# Minibinder changes against the molybdopterin synthase catalytic subunit

The target is the molybdopterin synthase catalytic subunit from Pseudomonadota.

Target sequence: MRYVGVQQNDFDLAEEAGHLRGIGTNVGAICTFSGMVREFQQNVETDPVEELFLEHYPGMTEKCLAEIVDQAFDRWPLAGCRVIHRVGALKPGDQIVLVATASEHRQAAFESAQFIMDYLKTKAPFWKRQTGSSGSEWVEHRDSDEQAAERWQT

Starting binder: NDEDDLKEFWEIIDVAKDINFLFEQAINYKQEQLQEIFHGKMIKAFEQWDNGKISQKQFKKQLKIIEKEYRKEARKNGFTPKSRKDQ

Here is the predicted structure of the unmutated complex.
């Protein structure tokens, strides 16, 4: 099972993990990672919490995520994977991304989930549309994200 | 071949990210209007590729043209966005 979705609507973490449990009794491990929108560092005394608006390229972004998932299946003995990324208007505390992996043993589930997240952060063509007065929170991840992705290049 | 096609796909994604970086620098109404027009051009180019109307190589070329034209129009409006790879 390989599912990739880009959507505005929220998702249910337990429901998504349930799809992976339904694969069968050979699934001995499910790893889930969920990313949330963090509160921006700004002057909270004078500038309240702002909305993040994410854009993407319909079709192209999904193909990018699907290719990352396919590389994870080539590298680890996965039984299933579900990746959901939100776009549109998001606020601090909102769910933004889910990566869920299923495998017979835990190491493949952990490593593949981390691989998918590292490559998603560096390669997926999301971009922030300007809202309010603050800059993009996502830009400051570049150097650490590139270093994390580099460890999978061997 | 499949390996060359995949490499080119990732190069296309990288070009799209370069363009995303330009779009993120739009901070006023006029700049946002220009960005929206060129965002739409990107989406249309992808649809043509996905529907088989243009090759992957032609799609990459169109994205590079879109980037060049966006920079040209931005300069006409007194705006010179920085390149992602120069940061």
């Amino acid at each position: 099972m390989r599912y990739v979705g880009v959507q505005q609507n929220d998702f249910d973490l337990a429901e998504e993990a349930g799809h992976l449990r339904g694969i069968g009794t050979n699934v001995g491990a499910i790893c889930t990672f969920s990313g949330m929108v963090r509160e921006f560092q700004q002057n909270v005394e004078t500038d309240p919490v702002e909305e993040l608006f994410l854009e993407h390229y319909p079709g192209m972004t999904e193909k990018c995520l699907a290719e990352i998932v396919d590389q994870a299946f080539d590298r680890w003995p996965l039984a299933g994977c579900r990746v959901i990324h939100r776009v549109g208007a998001l606020k601090p505390g909102d769910q933004i991304v889910l990566v869920a992996t299923a495998s017979e043993h835990r190491q493949a589930a952990f490593e593949s989930a981390q691989f998918i997240m590292d490559y998603l952060k560096t390669k997926a063509p999301f971009w922030k549309r300007q809202t309010g007065s603050s800059g993009s929170e996502w830009v400051e991840h570049r150097d650490s994200d590139e270093q994390a992705a580099e460890r999978w290049q061997t | 071949n499949d390996e060359d096609d995949l490499k080119e796909f990732w190069e296309i994604i990288d070009v799209a990210k370069d363009i995303n970086f330009l779009f993120e620098q739009a901070i006023n109404y006029k700049q946002e209007q220009l960005q929206e027009i060129f965002h739409g051009k990107m989406i249309k180019a992808f649809e043509q590729w996905d529907n088989g109307k243009i090759s992957q190589k032609q799609f990459k070329k169109q994205l590079k043209i879109i980037e060049k034209e966006y920079r040209k129009e931005a300069r006409k409006n007194g705006f010179t966005p920085k390149s992602r790879k120069d940061q």

Every structure and binding outcome described here is a computational prediction, not a measurement.

## Leu6 to Arg

The first mutant replaces Leu6, which lies in binder helix 1 against target Glu67. Predicted affinity is essentially unchanged, so the starting design remains the reference. Arg6 keeps the contact and adds a salt bridge to Glu67, whose benefit may be offset by the cost of pulling both charges out of water.

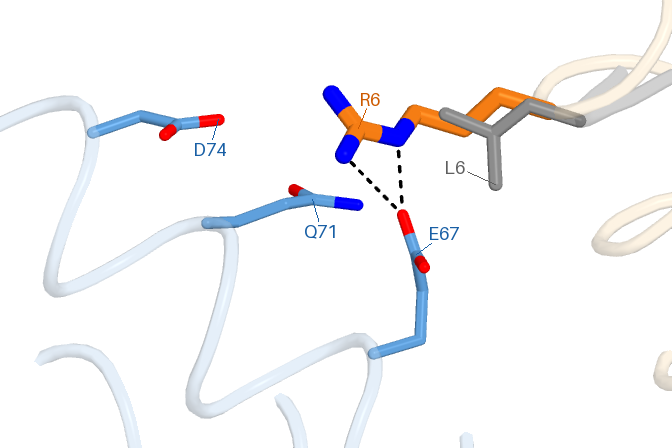
Leu6 to Arg near target Glu67, Gln71 and Asp74, with the old side chain gray, the new one orange and target residues blue. Here and below, any dashes link polar atoms that lie close in one sampled model; the text follows the consensus of the predictions, so the two can differ.

## Asn20 to Phe and Ile65 to Ala

Binder Asn20, in helix 1, touches target Tyr57 and Trp127 and hydrogen-bonds to Tyr57 and the backbone of Pro125 and Phe126. Ile65, in helix 3, has no lasting target contact. The modelled interaction gets stronger, and both changes enter the reference.

Phe20 nestles among target His56, Tyr57, Pro125, Phe126 and Trp127, while binder Phe9 and Ile12 gain contact with target Met60, and binder Ala16 with Tyr57. Ala65 stays off the interface. Filling a ring-lined site with another ring is the likelier cause, though neither change is tested alone.

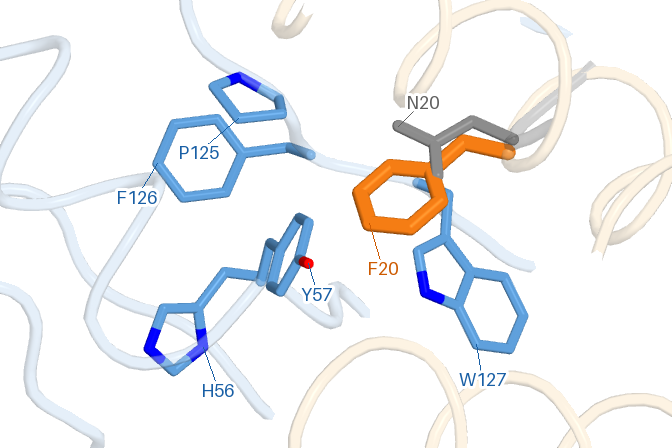
Asn20 to Phe among target His56, Tyr57, Pro125, Phe126 and Trp127.

## Asp50 to Ala

In binder helix 2, Asp50 forms a salt bridge with target Lys63. With alanine there, predicted affinity falls sharply, and the reference is kept. Ala50 touches target Gly59 instead, and the binder shifts, pulling Phe9 and Ile12 off target Met60. The charge pair probably helps hold the binder in register.

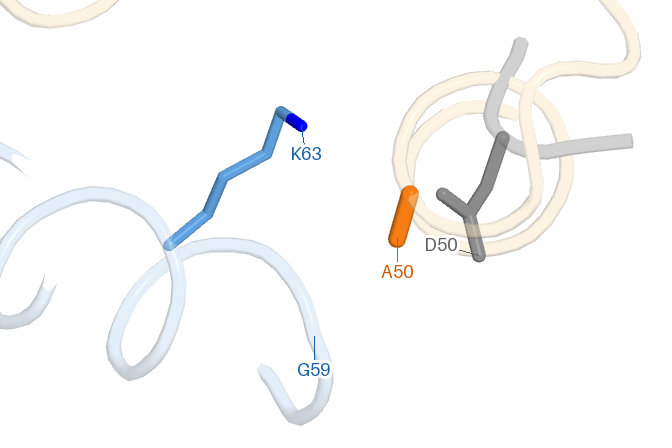
Asp50 to Ala beside target Gly59 and Lys63.

## Phe20 to Asp and Asp50 to His

This mutant alters both the binder ring between target Tyr57 and Trp127 and the acid paired with target Lys63. The predicted effect is strongly negative, so neither change is kept. In a displaced binder, Asp20 hydrogen-bonds to Tyr57 and touches Trp127 but loses target His56, Pro125 and Phe126. His50 meets Gly59 and, like alanine, forms no salt bridge. Either that loss or the charge in a largely nonpolar site could be responsible.

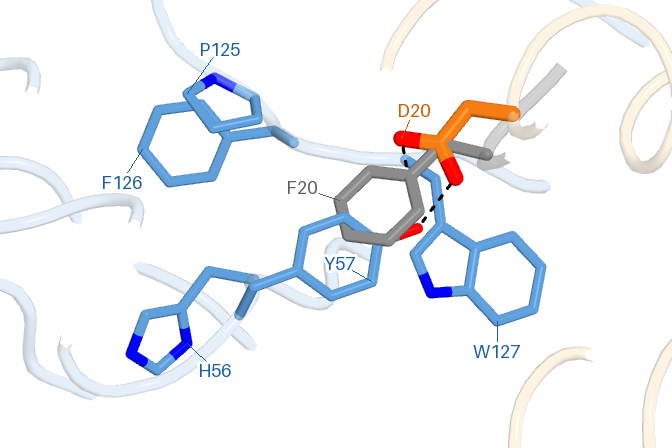
Phe20 to Asp among target His56, Tyr57, Pro125, Phe126 and Trp127.

## Glu32 to Gly

Glu32, in binder helix 2, pairs with target Arg129 in the reference. The modelled interaction gets much weaker, and glutamate stays. Gly32 makes no stable contact, and the binder settles into a different position. Glycine both removes the salt bridge and tends to loosen helices, and either could matter.

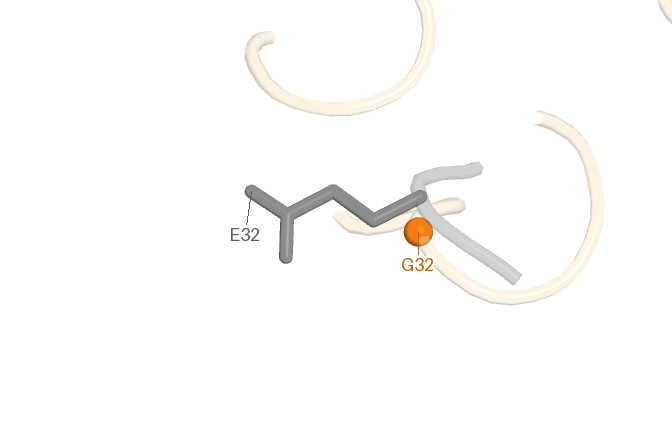
Glu32 to Gly, with the old binder laid onto the new pose and no target residue near enough to draw.

## Met42 to Arg

Binder Met42, in helix 2, rests against target Tyr57 and hydrogen-bonds to it through its own backbone. Predicted affinity drops steeply, leaving the reference as it is. The mutant cannot be placed reliably on the target, so its contacts are unknown. A charged group is plausibly hard to accommodate where methionine covers the tyrosine ring.

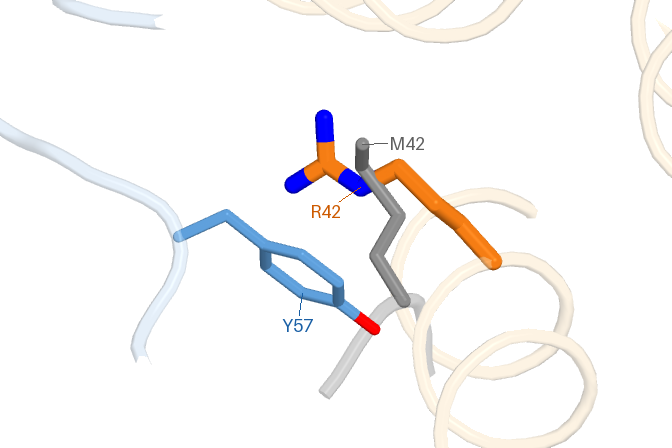
Met42 to Arg beside target Tyr57.

## Gln25 to Ser

Gln25 sits in binder helix 1 without persistent target contact. The predicted effect of serine is large and negative, and the change is dropped. Ser25 is also off the interface, yet the binder moves, with Ala16 and Phe20 now meeting target Met60 as Phe9 and Ile12 leave it. Direct contacts do not explain this, though serine's lower helix propensity may contribute.

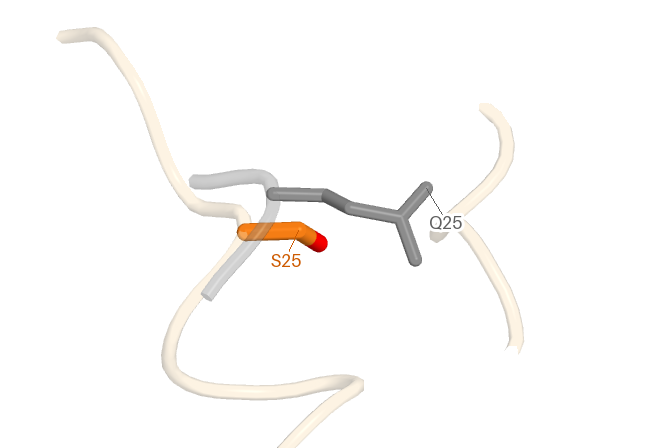
Gln25 to Ser, with the old binder laid onto the new pose and no target residue within drawing range.

## Glu24 to Arg

From binder helix 1, Glu24 touches target Trp127, hydrogen-bonds to the Lys128 backbone and forms a salt bridge with Arg142. The modelled interaction gets weaker, so the reference stands. Arg24 lies against target Trp127 and Trp138 but makes neither polar link. The extra tryptophan contact apparently does not repay their loss, and a positive charge may sit poorly near Arg142.

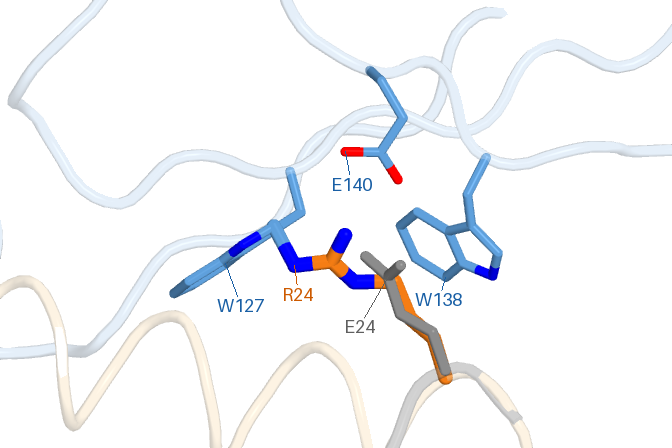
Glu24 to Arg near target Trp127, Trp138 and Glu140.

## Ile13 to Met and Phe59 to Arg

Binder Ile13, in helix 1, contacts target Met60, Cys64 and Pro125, while Phe59, in helix 3, contacts target Tyr57 and Met60. Predicted affinity falls a long way, and both changes are discarded. Met13 keeps the same partners, whereas Arg59 holds on to none. Losing the ring over this hydrophobic patch is the more likely cause, but the two effects are not separated.

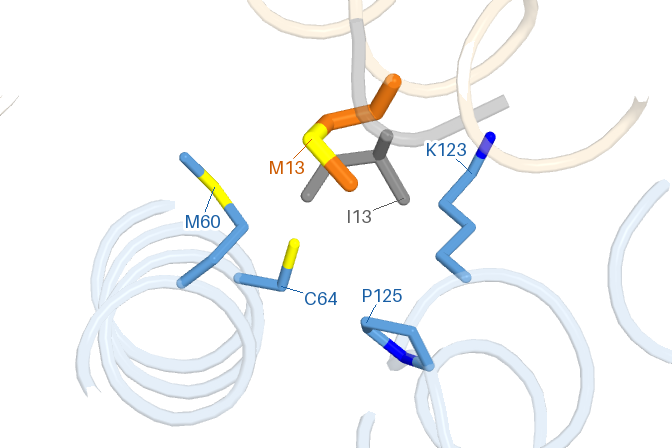
Ile13 to Met among target Met60, Cys64, Lys123 and Pro125.

## Trp10 to Arg and Ile27 to Glu

Trp10, in binder helix 1, lies across target Cys64, Glu67 and Lys123, and Ile27, in a binder loop, only grazes target Ser136. This pair has a strongly negative predicted effect and is not retained. No dependable binding arrangement emerges. Removing the broad tryptophan surface could account for that, although a contribution from Glu27 cannot be excluded.

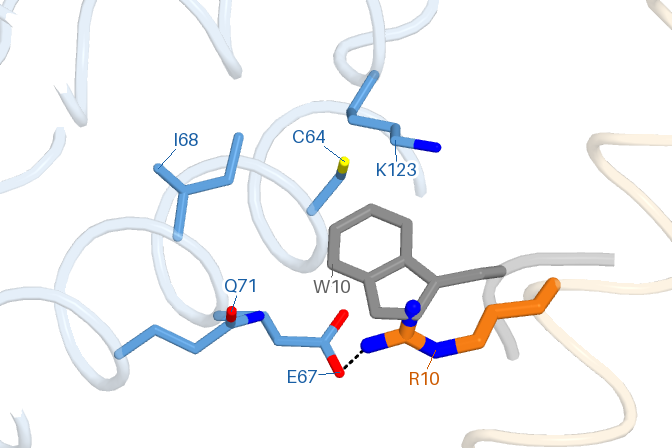
Trp10 to Arg near target Cys64, Glu67, Ile68, Gln71 and Lys123.

## Ile12 to Met and Phe20 to Met

Both positions are in binder helix 1, where Ile12 touches target Met60 and Phe20 fills the site between target Tyr57 and Trp127. Predicted affinity falls, and the reference holds. Met12 has no lasting contact. Met20 keeps Tyr57, Pro125 and Trp127 but misses target His56 and Phe126. A flexible chain may fill this site less well than a flat ring, though Met12 could share the cost.

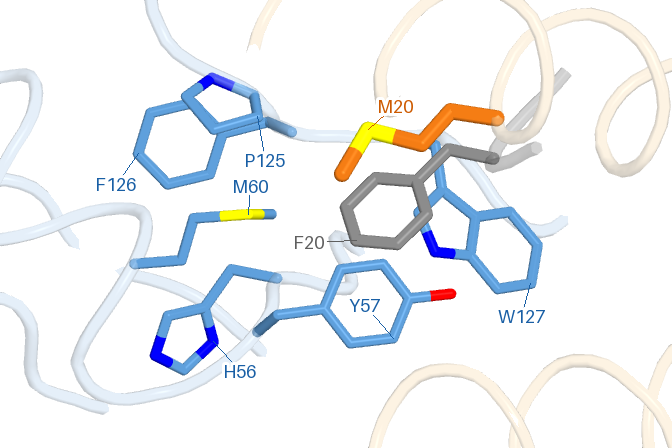
Phe20 to Met among target His56, Tyr57, Met60, Pro125, Phe126 and Trp127.

## Leu63 to Glu

Leu63, in binder helix 3, makes only marginal contact with target Tyr57. With glutamate, the modelled interaction becomes far weaker, so leucine is retained. Glu63 does not engage the target, and the binder moves, separating its Ala16 from Tyr57. So light a contact hardly explains the loss, which suggests that leucine supports the binder's own core.

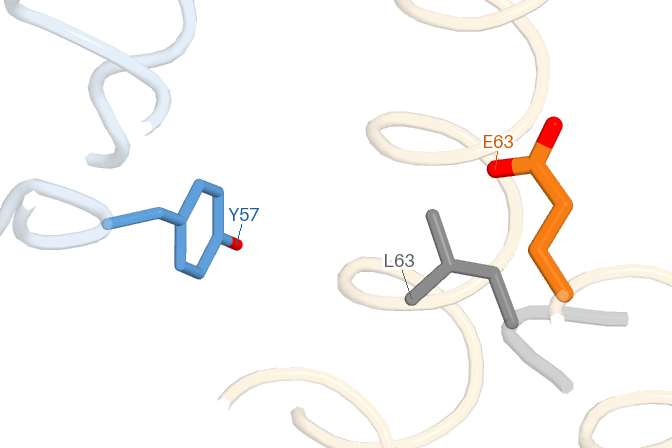
Leu63 to Glu near target Tyr57.

## Leu63 to Tyr

The same binder leucine at the edge of target Tyr57 now becomes an aromatic residue. Predicted affinity falls heavily, and the reference is unchanged. Tyr63 makes no stable target contact, and the interface rearranges much as it does with glutamate. The position may need leucine's shape as well as its nonpolar character.

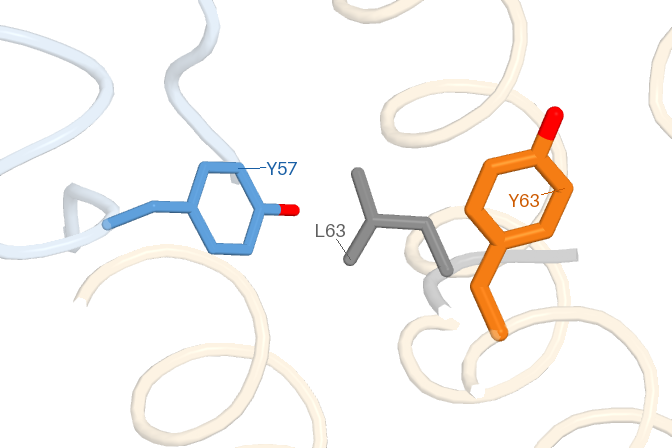
Leu63 to Tyr near target Tyr57.

## His39 to Phe

His39, in binder helix 2, hydrogen-bonds to the backbone of target His56. The predicted effect is positive, and this mutant becomes the reference. Phe39 gives up the hydrogen bond to sit against target Pro58 and Trp127, while binder Trp49 gains contact with target Met60. Covering the proline and tryptophan rings seems worth more here than the polar link.

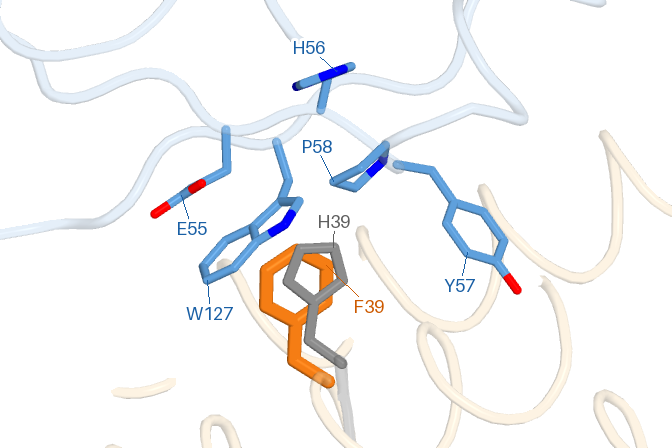
His39 to Phe near target Glu55, His56, Tyr57, Pro58 and Trp127.

## Phe46 to Leu and Leu63 to Val

Binder Phe46, in helix 2, spans target Tyr57, Gly59, Met60 and Lys63, and binder Leu63 touches Tyr57. The modelled interaction gets much weaker, and neither change is carried forward. The binder slides, Leu46 reaches only Tyr57 and Met60, and Val63 loses the target. Both side chains are smaller and may leave gaps, but their shares of the loss are unknown.

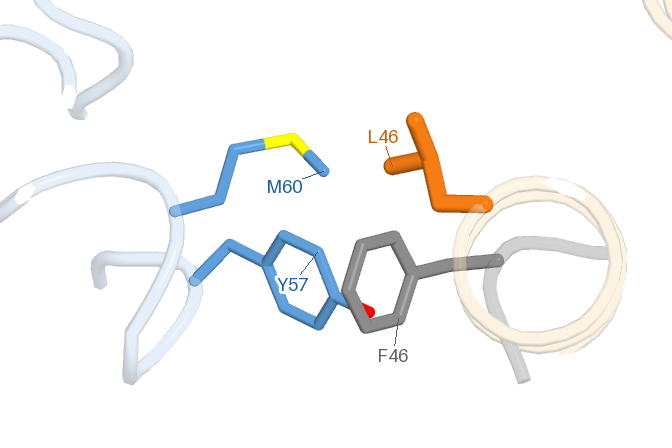
Phe46 to Leu near target Tyr57 and Met60, with the old binder laid onto the new pose.

## The resulting design

The best design combines Asn20 to Phe, Ile65 to Ala and His39 to Phe. Its predicted binding is far stronger than that of the start, and its interface is modelled with confidence.

Final binder: NDEDDLKEFWEIIDVAKDIFFLFEQAINYKQEQLQEIFFGKMIKAFEQWDNGKISQKQFKKQLKAIEKEYRKEARKNGFTPKSRKDQ

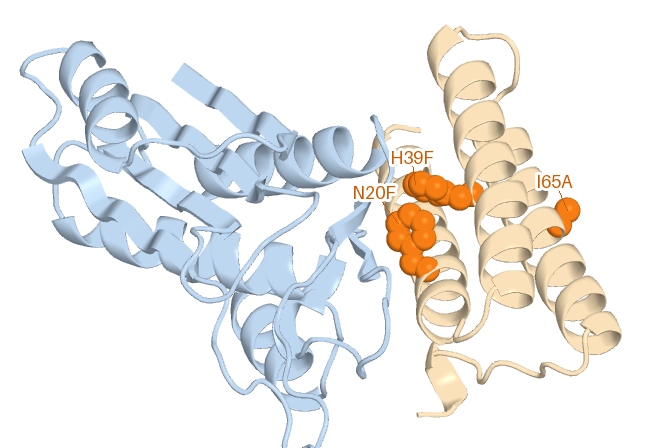
The whole final complex, with the target pale blue, the binder pale orange and side chains that differ from the start as orange spheres.

## What the target wants

The predictions favor broad nonpolar coverage of target Tyr57, Pro58, Met60, Pro125 and Trp127. Phenylalanine suits binder position 39 and apparently position 20, even at the cost of hydrogen bonds. Binder Met42, Phe46 and Phe59 cover Tyr57, while Phe9, Ile12, Ile13 and Trp49 gather around Met60, and Trp10 extends the interface over target Cys64 and Lys123. The support for Trp10, Ile12, Ile13, Phe20, Phe46 and Phe59 comes from paired changes, so their individual importance is less certain.

Around this patch, the models favor keeping the binder acids Asp50, facing target Lys63, Glu24, by the target Lys128 backbone, and Glu32, near target Arg129, although that last salt bridge is not seen in the final model. An added bridge to target Glu67 brings no predicted gain.

The predictions argue against putting charges into the nonpolar patch or shrinking its aromatic side chains. They also favor leaving binder Gln25 and Leu63 alone, since residues with little or no target contact can still influence how the whole binder sits.